# Design review of a nanobody against an Amphibalanus amphitrite kinase

The target was a non-specific serine/threonine protein kinase from Amphibalanus amphitrite, possibly a single domain of it.

Target sequence: MAGLPDRLSAVPQKMLNVSATGATDPDQVLIDLQRELWSRGIVLKQKGYTLRGKVADPLGKAKMSFELEVCMIQSLNVVGIRRKRLEGDAWCYKRICEQVLRLAGQQTAV

Starting nanobody, numbered sequentially along the chain: QVQLQESGGGLVQAGGSLRLSCAASGNSISNYSMGWYRQAPGKEREFVAAIISSGITFYADSVKGRFTISRDNAKNTVYLQMNSLKPEDTAVYYCASDWSDYWGQGTQVTVSS

Modelled complex:
Amino acid sequence: MAGLPDRLSAVPQKMLNVSATGATDPDQVLIDLQRELWSRGIVLKQKGYTLRGKVADPLGKAKMSFELEVCMIQSLNVVGIRRKRLEGDAWCYKRICEQVLRLAGQQTAV
Amino acid sequence: QVQLQESGGGLVQAGGSLRLSCAASGNSISNYSMGWYRQAPGKEREFVAAIISSGITFYADSVKGRFTISRDNAKNTVYLQMNSLKPEDTAVYYCASDWSDYWGQGTQVTVSS
């Protein structure tokens, strides 16, 4: 992370790694992501609008880590979620991303 | 770098109360999220409660209204107050933090009828 303060970023439009929600409140999306992922056994570290998480196997060894960044999508005037794999298994990452995207689609007003 | 130690488990009769503690060492918990999971024999570990760094709390539906998570930043400790305990609450309870990659040994809670 840069030495600048953590702040809400914006992207011009939806992108491959940035998915739109139907929500307009980025703070509420940040809360909803944490609720969902904690309930799934994924503990998250928050810095500003970025959540970093780790998935471990049942014996506690880390298998994958990732980031989710809550941002604004300017062309749609809605909250977006940028996804980034940091380390570990791509299949674990894909499953987490699918759950996050399903959550975002379900919890946002269309 | 953060070490978590669960305590406060024990045997209690149904309807009783118990307070679990999770003491953290190494760094202050005030900027971090912490929570509790539990695992009964033969079952998967399940989420119980969390308090995120902003102070917002989350609870599993099975414990809402009976359990309260709180933290004391001066003591660097997170608590789980468990009231109206049921036999179904019998499990090993694990403290979790966004600092820790591993579950500790946990503390056993046994609720007898």
């Amino acid at each position: 992370m840069a030495g600048l303060p953590d702040r809400l970023s914006a992207v011009p439009q939806k992108m491959l790694n940035v998915s739109a929600t139907g929500a307009t409140d980025p703070d509420q999306v940040l809360i909803d992501l944490q609720r969902e992922l904690w309930s799934r056994g994924i503990v998250l570290k928050q810095k500003g609008y970025t959540l970093r998480g780790k998935v471990a196997d049942p014996l506690g060894k880390a298998k994958m880590s990732f980031e989710l960044e809550v941002c604004m999508i300017q062309s749609l005037n809605v909250v977006g979620i940028r996804r980034k794999r940091l380390e570990g298994d791509a299949w674990c990452y894909k499953r987490i991303c699918e759950q996050v995207l399903r959550l975002a689609g379900q919890q946002t007003a269309v | 770098q953060v070490q978590l130690q669960e305590s406060g488990g024990g045997l209690v009769q149904a309807g009783g109360s118990l307070r679990l503690s999770c003491a953290a060492s190494g760094n202050s918990i005030s900027n971090y999220s912490m929570g509790w999971y539990r695992q009964a024999p033969g079952k998967e570990r399940e989420f119980v409660a969390a308090i995120i760094s902003s102070g917002i709390t989350f609870y599993a539906d099975s414990v809402k209204g009976r359990f309260t998570i709180s933290r004391d930043n001066a003591k660097n400790t997170v608590y789980l107050q468990m009231n109206s305990l049921k036999p179904e609450d019998t499990a090993v309870y694990y403290c979790a933090s966004d600092w820790s990659d591993y579950w500790g040994q946990g503390t056993q809670v046994t609720v007898s009828s």

All structures and mutation effects described here were computed, and none was measured in the laboratory.

1. Mutating the nanobody's Asp101 to Gln, in CDR3, gave a predicted gain. Asp101 had packed against the target's strand residue Lys54 and formed a salt bridge with it. The neutral Gln kept the packing but lost the bridge, so the contacts did not explain the improvement. This variant became the incumbent.

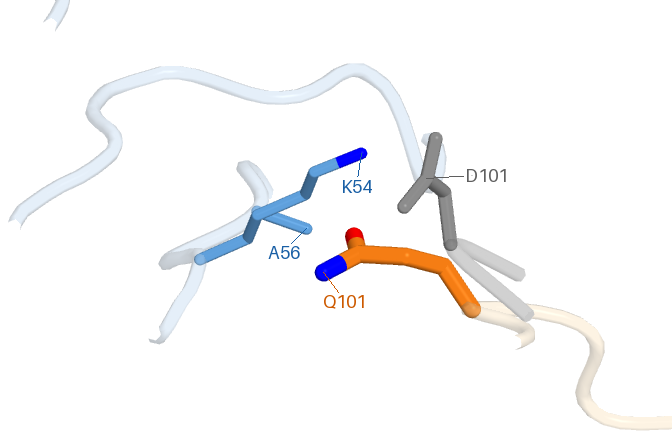
Asp101 to Gln beside Lys54 and Ala56, with the old side chain in gray, the new one in orange and target residues in blue. Each close-up shows one of several predicted models, with close polar atoms joined by dashes; the text counts only contacts that most of the models share.

2. Ser33 to Lys in CDR1 and Phe58 to Leu in CDR2 were together predicted to weaken binding greatly. Ser33 had rested against the target's Trp38, and Phe58 across Ile31, Gln34 and Arg35 of the same helix. The variant had no reliable docking position. A long, charged Lys may have crowded Trp38, or Leu may have covered too little of the helix. The incumbent stayed.

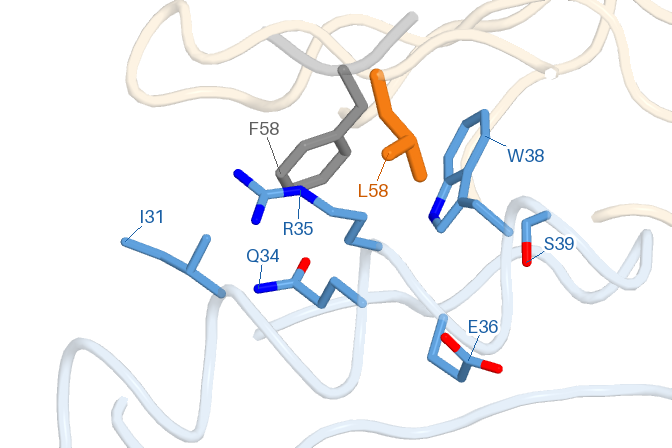
Phe58 to Leu near the target's Ile31, Gln34, Arg35 and Trp38.

3. Phe58 to Asp, with Ser97 to Arg and Asp98 to Gln in CDR3, produced a large predicted loss and was dropped. No trustworthy complex emerged. The mutations removed the ring lying on the helix, put a bulky cation where Ser97 had grazed the target's Val43, and neutralized the acid beside its Lys45. Any of these could have been responsible.

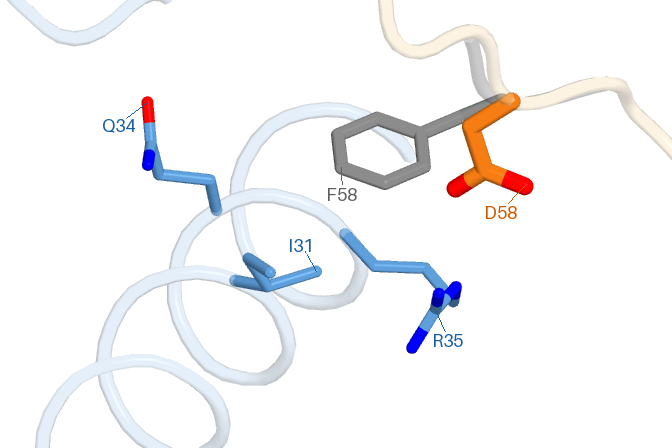
Phe58 to Asp, overlaid on the earlier pose, with the target's Ile31, Gln34 and Arg35.

4. Ser97 to Ala, on its own, was predicted to weaken binding sharply and was not kept. Ser97 had made only marginal contact with the target's Val43, yet without its hydroxyl the nanobody could not be placed with confidence. So faint a contact did not explain the result; the hydroxyl may instead have helped to shape CDR3.

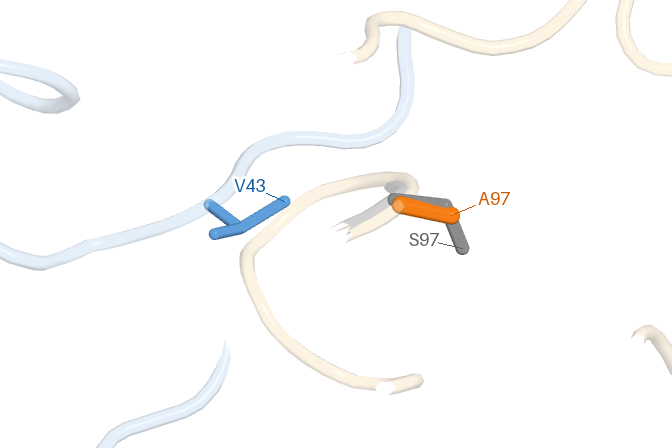
Ser97 to Ala, overlaid on the earlier pose, with the target's Val43.

5. Combining Ile52 to Tyr in CDR2, Phe58 to Leu and Ser97 to Leu led to a large predicted loss, and the incumbent stood. The binding mode became uncertain. Tyr added bulk where Ile52 had packed on the target's Gln34, and the ring at 58 was gone again. Losing the Ser97 hydroxyl might have been enough by itself, so little could be concluded about the other mutations.

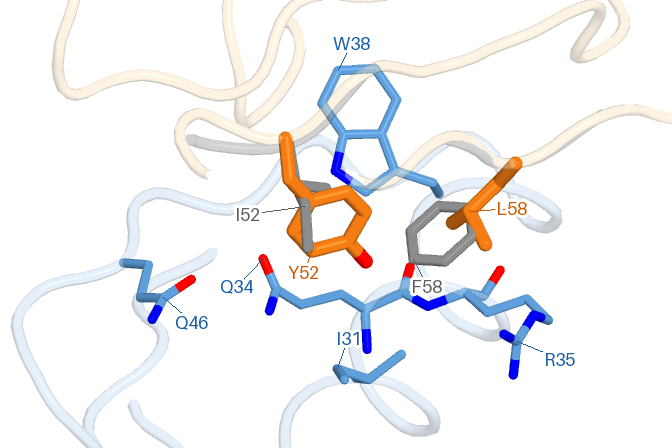
Phe58 to Leu and Ile52 to Tyr, overlaid on the earlier pose, near the target's Ile31, Gln34, Arg35 and Trp38.

6. Tyr32 to Asp in CDR1 and Ser53 to Thr in CDR2 brought a predicted gain. Tyr32 had made no consistent contact, whereas Asp32 formed a salt bridge with the target's Lys45. Thr53 only brushed the target's Gln46, as Ser had. The new charge pair was the likelier cause, although neither mutation was tested alone. Both entered the incumbent.

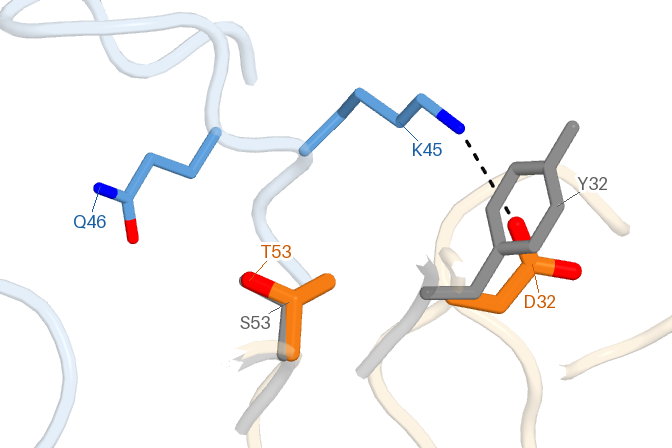
Tyr32 to Asp and Ser53 to Thr beside the target's Lys45 and Gln46.

7. For Asn31 to Trp in CDR1 with Phe58 to Trp, the outcome was a large predicted loss. The nanobody's Asn31 had lacked a stable contact, while Phe58 had lain along the target helix. The variant did not dock convincingly and was discarded. Keeping an aromatic at 58 did not rescue this pair, perhaps because the larger ring fitted poorly, though Trp31 could also have disturbed CDR1.

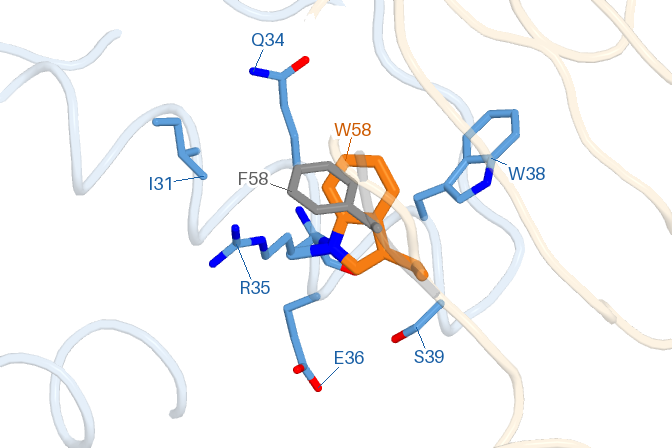
Phe58 to Trp near the target's Ile31, Gln34, Arg35 and Trp38.

8. Ile56 to Thr in CDR2 left predicted binding essentially unchanged. Ile56 had packed on the target's Ile31, which the smaller, more polar Thr hardly reached. That hydrophobic contact therefore seemed to contribute little. The incumbent kept Ile56.

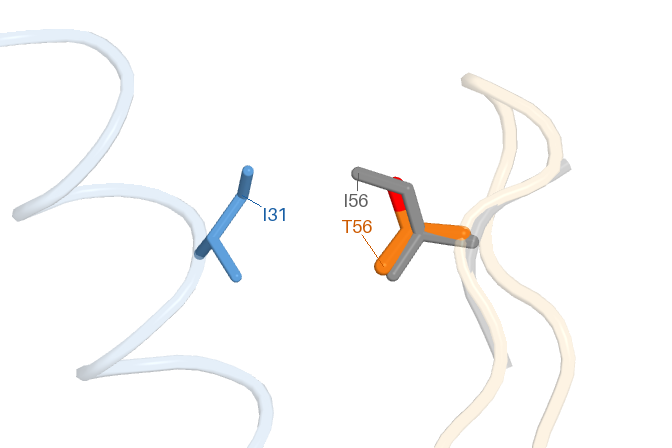
Ile56 to Thr beside the target's Ile31.

9. Ser33 to Met, paired with Ala50 to Ile in CDR2, was predicted to weaken binding severely. Both small residues had packed on the target's Trp38, and enlarging them left no dependable model of the complex. Hydrophobic side chains often suit a tryptophan, but these probably took up space that its ring needed. Neither was retained.

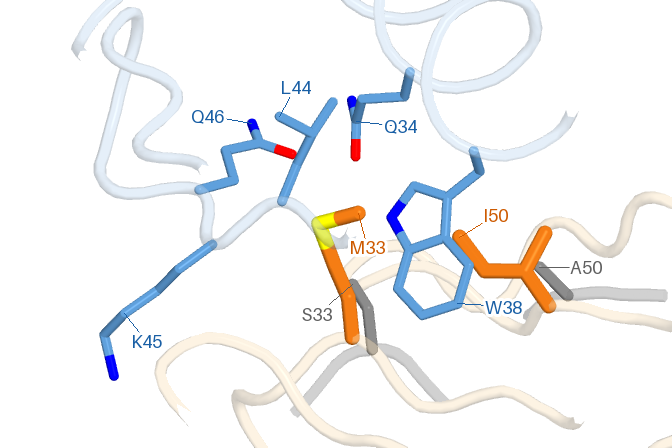
Ser33 to Met and Ala50 to Ile near the target's Gln34, Trp38 and Leu44 to Gln46.

10. Thr53 to Phe, Phe58 to Trp and, in CDR3, Trp99 to Leu resulted in a large predicted loss. Thr53 had just reached the target's Gln46, and Trp99 had made no lasting contact. The variant's placement was unresolved, and it was set aside. The recurrence of Trp58 raised suspicion of that residue without isolating its effect.

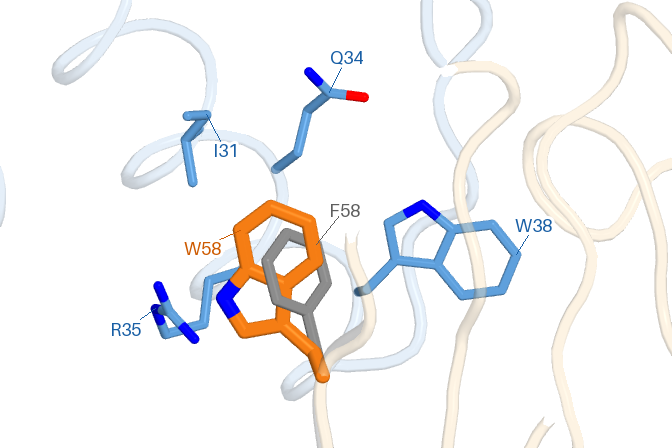
Phe58 to Trp, overlaid on the earlier pose, with the target's Ile31, Gln34, Arg35 and Trp38.

11. With Ala50 to Val and Asp98 to Tyr, binding was predicted to weaken greatly. No reliable complex was found, and the incumbent held. Even the modestly larger Val may have crowded the target's Trp38, against which Ala50 had sat. Alternatively, a bulky neutral ring may have been a poor substitute for the acid that had packed on the target's Lys45.

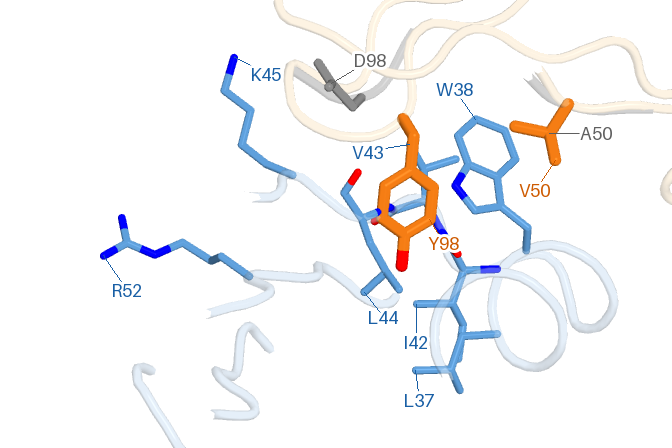
Asp98 to Tyr and Ala50 to Val, overlaid on the earlier pose, near the target's Trp38, Val43, Lys45 and Arg52.

12. Thr53 to Phe, Phe58 to His and Asp98 to Lys gave a large predicted loss and were not adopted. With the docking uncertain, new contacts could not be read. Lys98 would have brought a positive charge next to the target's Lys45, His offered the helix a smaller and more polar ring, and Phe53 added bulk near the target's Gln46. Their effects could not be separated.

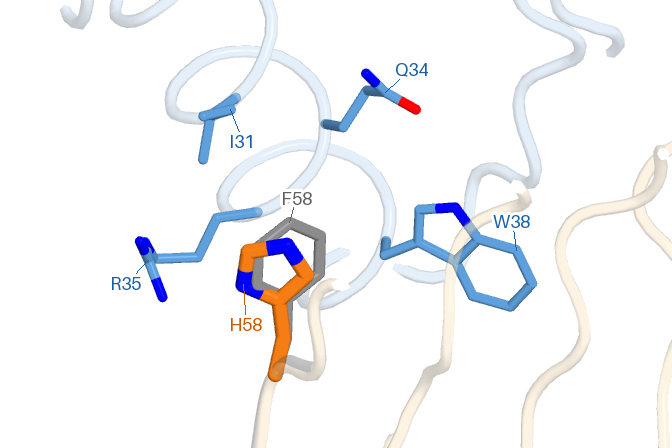
Phe58 to His, overlaid on the earlier pose, with the target's Ile31, Gln34, Arg35 and Trp38.

13. Gly35 to Ala in CDR1, together with Ala50 to Phe, was predicted to weaken binding drastically. Gly35 had skimmed the target's Trp38 and Ala50 had packed on it. The variant found no well-defined binding position and was dropped. Like the Ile and Val variants at 50, it suggested that the space around Trp38 had to stay open.

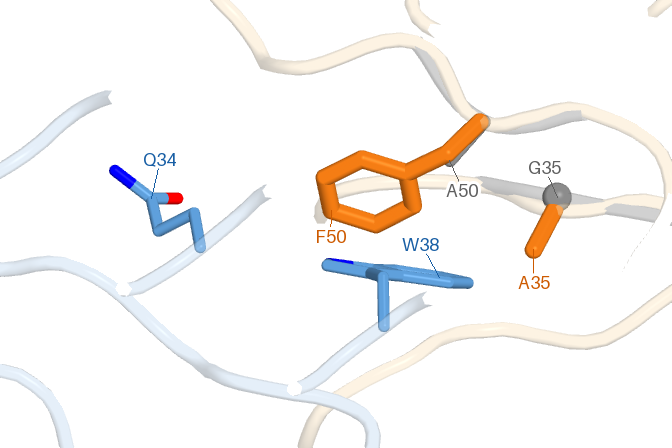
Ala50 to Phe and Gly35 to Ala, overlaid on the earlier pose, with the target's Gln34 and Trp38.

14. Thr53 to Ser, Ile56 to Val and Phe58 to Ile amounted to a predicted loss. Ser53 gained a hydrogen bond to the backbone of the target's Gln46, and Val56 still packed on the target's Ile31. Ile58 kept Gln34 and Arg35 but no longer reached Ile31. That reduced coverage of the helix plausibly outweighed the new bond, and the incumbent remained.

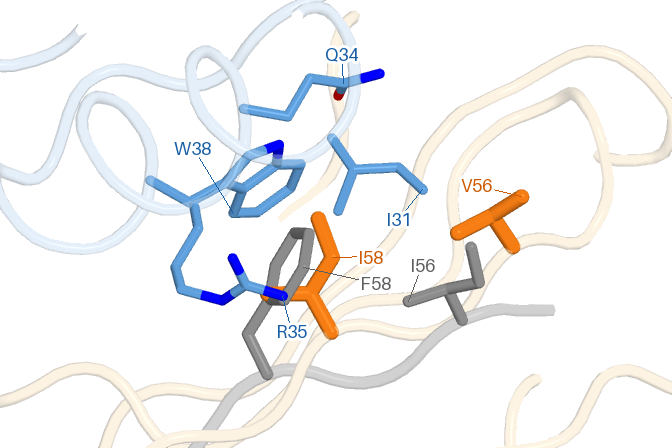
Phe58 to Ile and Ile56 to Val beside the target's Ile31, Gln34, Arg35 and Trp38.

15. Ile56 to Thr, Asp98 to Glu and Trp99 to Asp were predicted to strengthen binding. Asp98 had packed only on the target's Lys45, while the longer Glu also reached Val43, Leu44 and Arg52. Asp99 packed on Lys45 and formed a salt bridge with it, where Trp had made no regular contact. Elsewhere, the nanobody's Ser33 gained a hydrogen bond to Gln34, Thr53 settled against Gln46, and Ala96 packed on Trp38. Thr56 again hardly met Ile31 and had been neutral alone, so the two acids, well suited to these basic strands, probably supplied the benefit. All three mutations joined the incumbent.

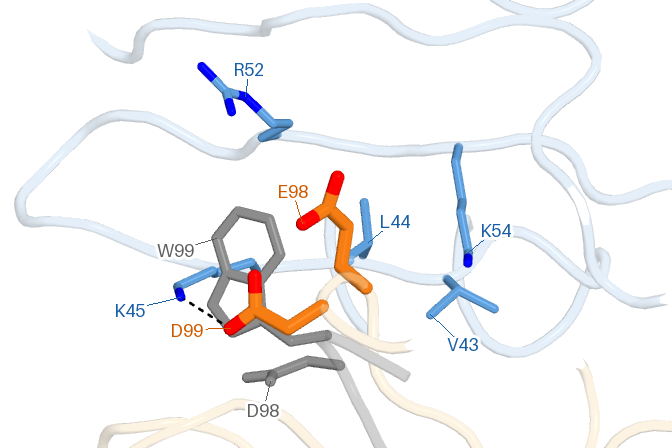
Asp98 to Glu and Trp99 to Asp beside the target's Val43, Leu44, Lys45, Arg52 and Lys54.

16. Thr53 to Leu, Thr56 to Met and Glu98 to Ile produced a large predicted loss, leaving the incumbent in place. The variant could not be docked reliably. Ile lacked the reach and charge of Glu98, which had spanned the target's strands, a plausible but unproven cause. The other mutations added hydrophobic bulk near the target's Gln46 and Ile31.

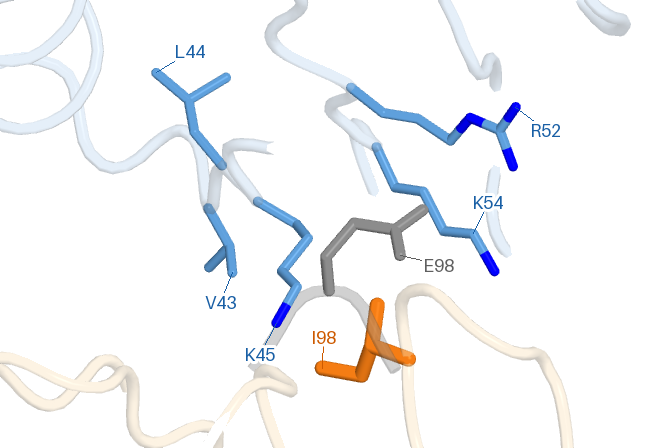
Glu98 to Ile beside the target's Val43, Leu44, Lys45, Arg52 and Lys54.

The best design was variant 15, with a confidently modelled interface and a large predicted gain over the start. It carried Tyr32 to Asp, Ser53 to Thr, Ile56 to Thr, Asp98 to Glu, Trp99 to Asp and Asp101 to Gln.

Final nanobody: QVQLQESGGGLVQAGGSLRLSCAASGNSISNDSMGWYRQAPGKEREFVAAIITSGTTFYADSVKGRFTISRDNAKNTVYLQMNSLKPEDTAVYYCASEDSQYWGQGTQVTVSS

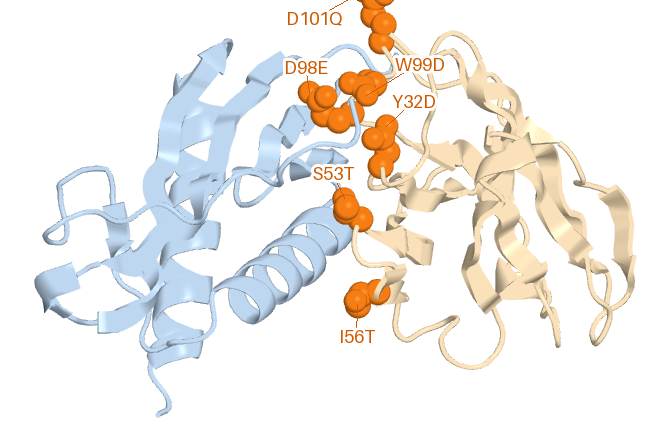
The final complex, with the target in pale blue, the nanobody in pale orange and side chains that differ from the start as orange spheres.

On the target helix, the predictions favored a close fit around Trp38. The nanobody's small Ser33, Gly35, Ala50 and Ala96 left room for its ring, while framework Tyr37 and Phe47 packed against it, with Tyr37 also hydrogen bonding to its backbone. Phe58 covered Ile31, Gln34 and Arg35, with Ile52 also on Gln34. Every variant that replaced Phe58 showed a predicted loss, although all carried other mutations. Position 56 tolerated either Ile or Thr.

On the target strands, the predictions favored acids near Lys45 and Arg52, namely Glu98 for reach and Asp99 for a salt bridge. Asp32 had bridged to Lys45 earlier but was not among the final contacts. A small Thr53 suited Gln46, and neutral Gln was preferred to Asp at 101. The nanobody's Ser100 hydrogen bonded to Lys54 through a backbone contact, and its Tyr102 and Trp103 held the target loop from Asp57 to Lys61.

The predictions argued against removing the Ser97 hydroxyl, the only change shown to cause a large predicted loss by itself. Less directly, they disfavored enlarging positions 33, 35, 50 or 53, replacing Phe58, and giving up the acid at 98.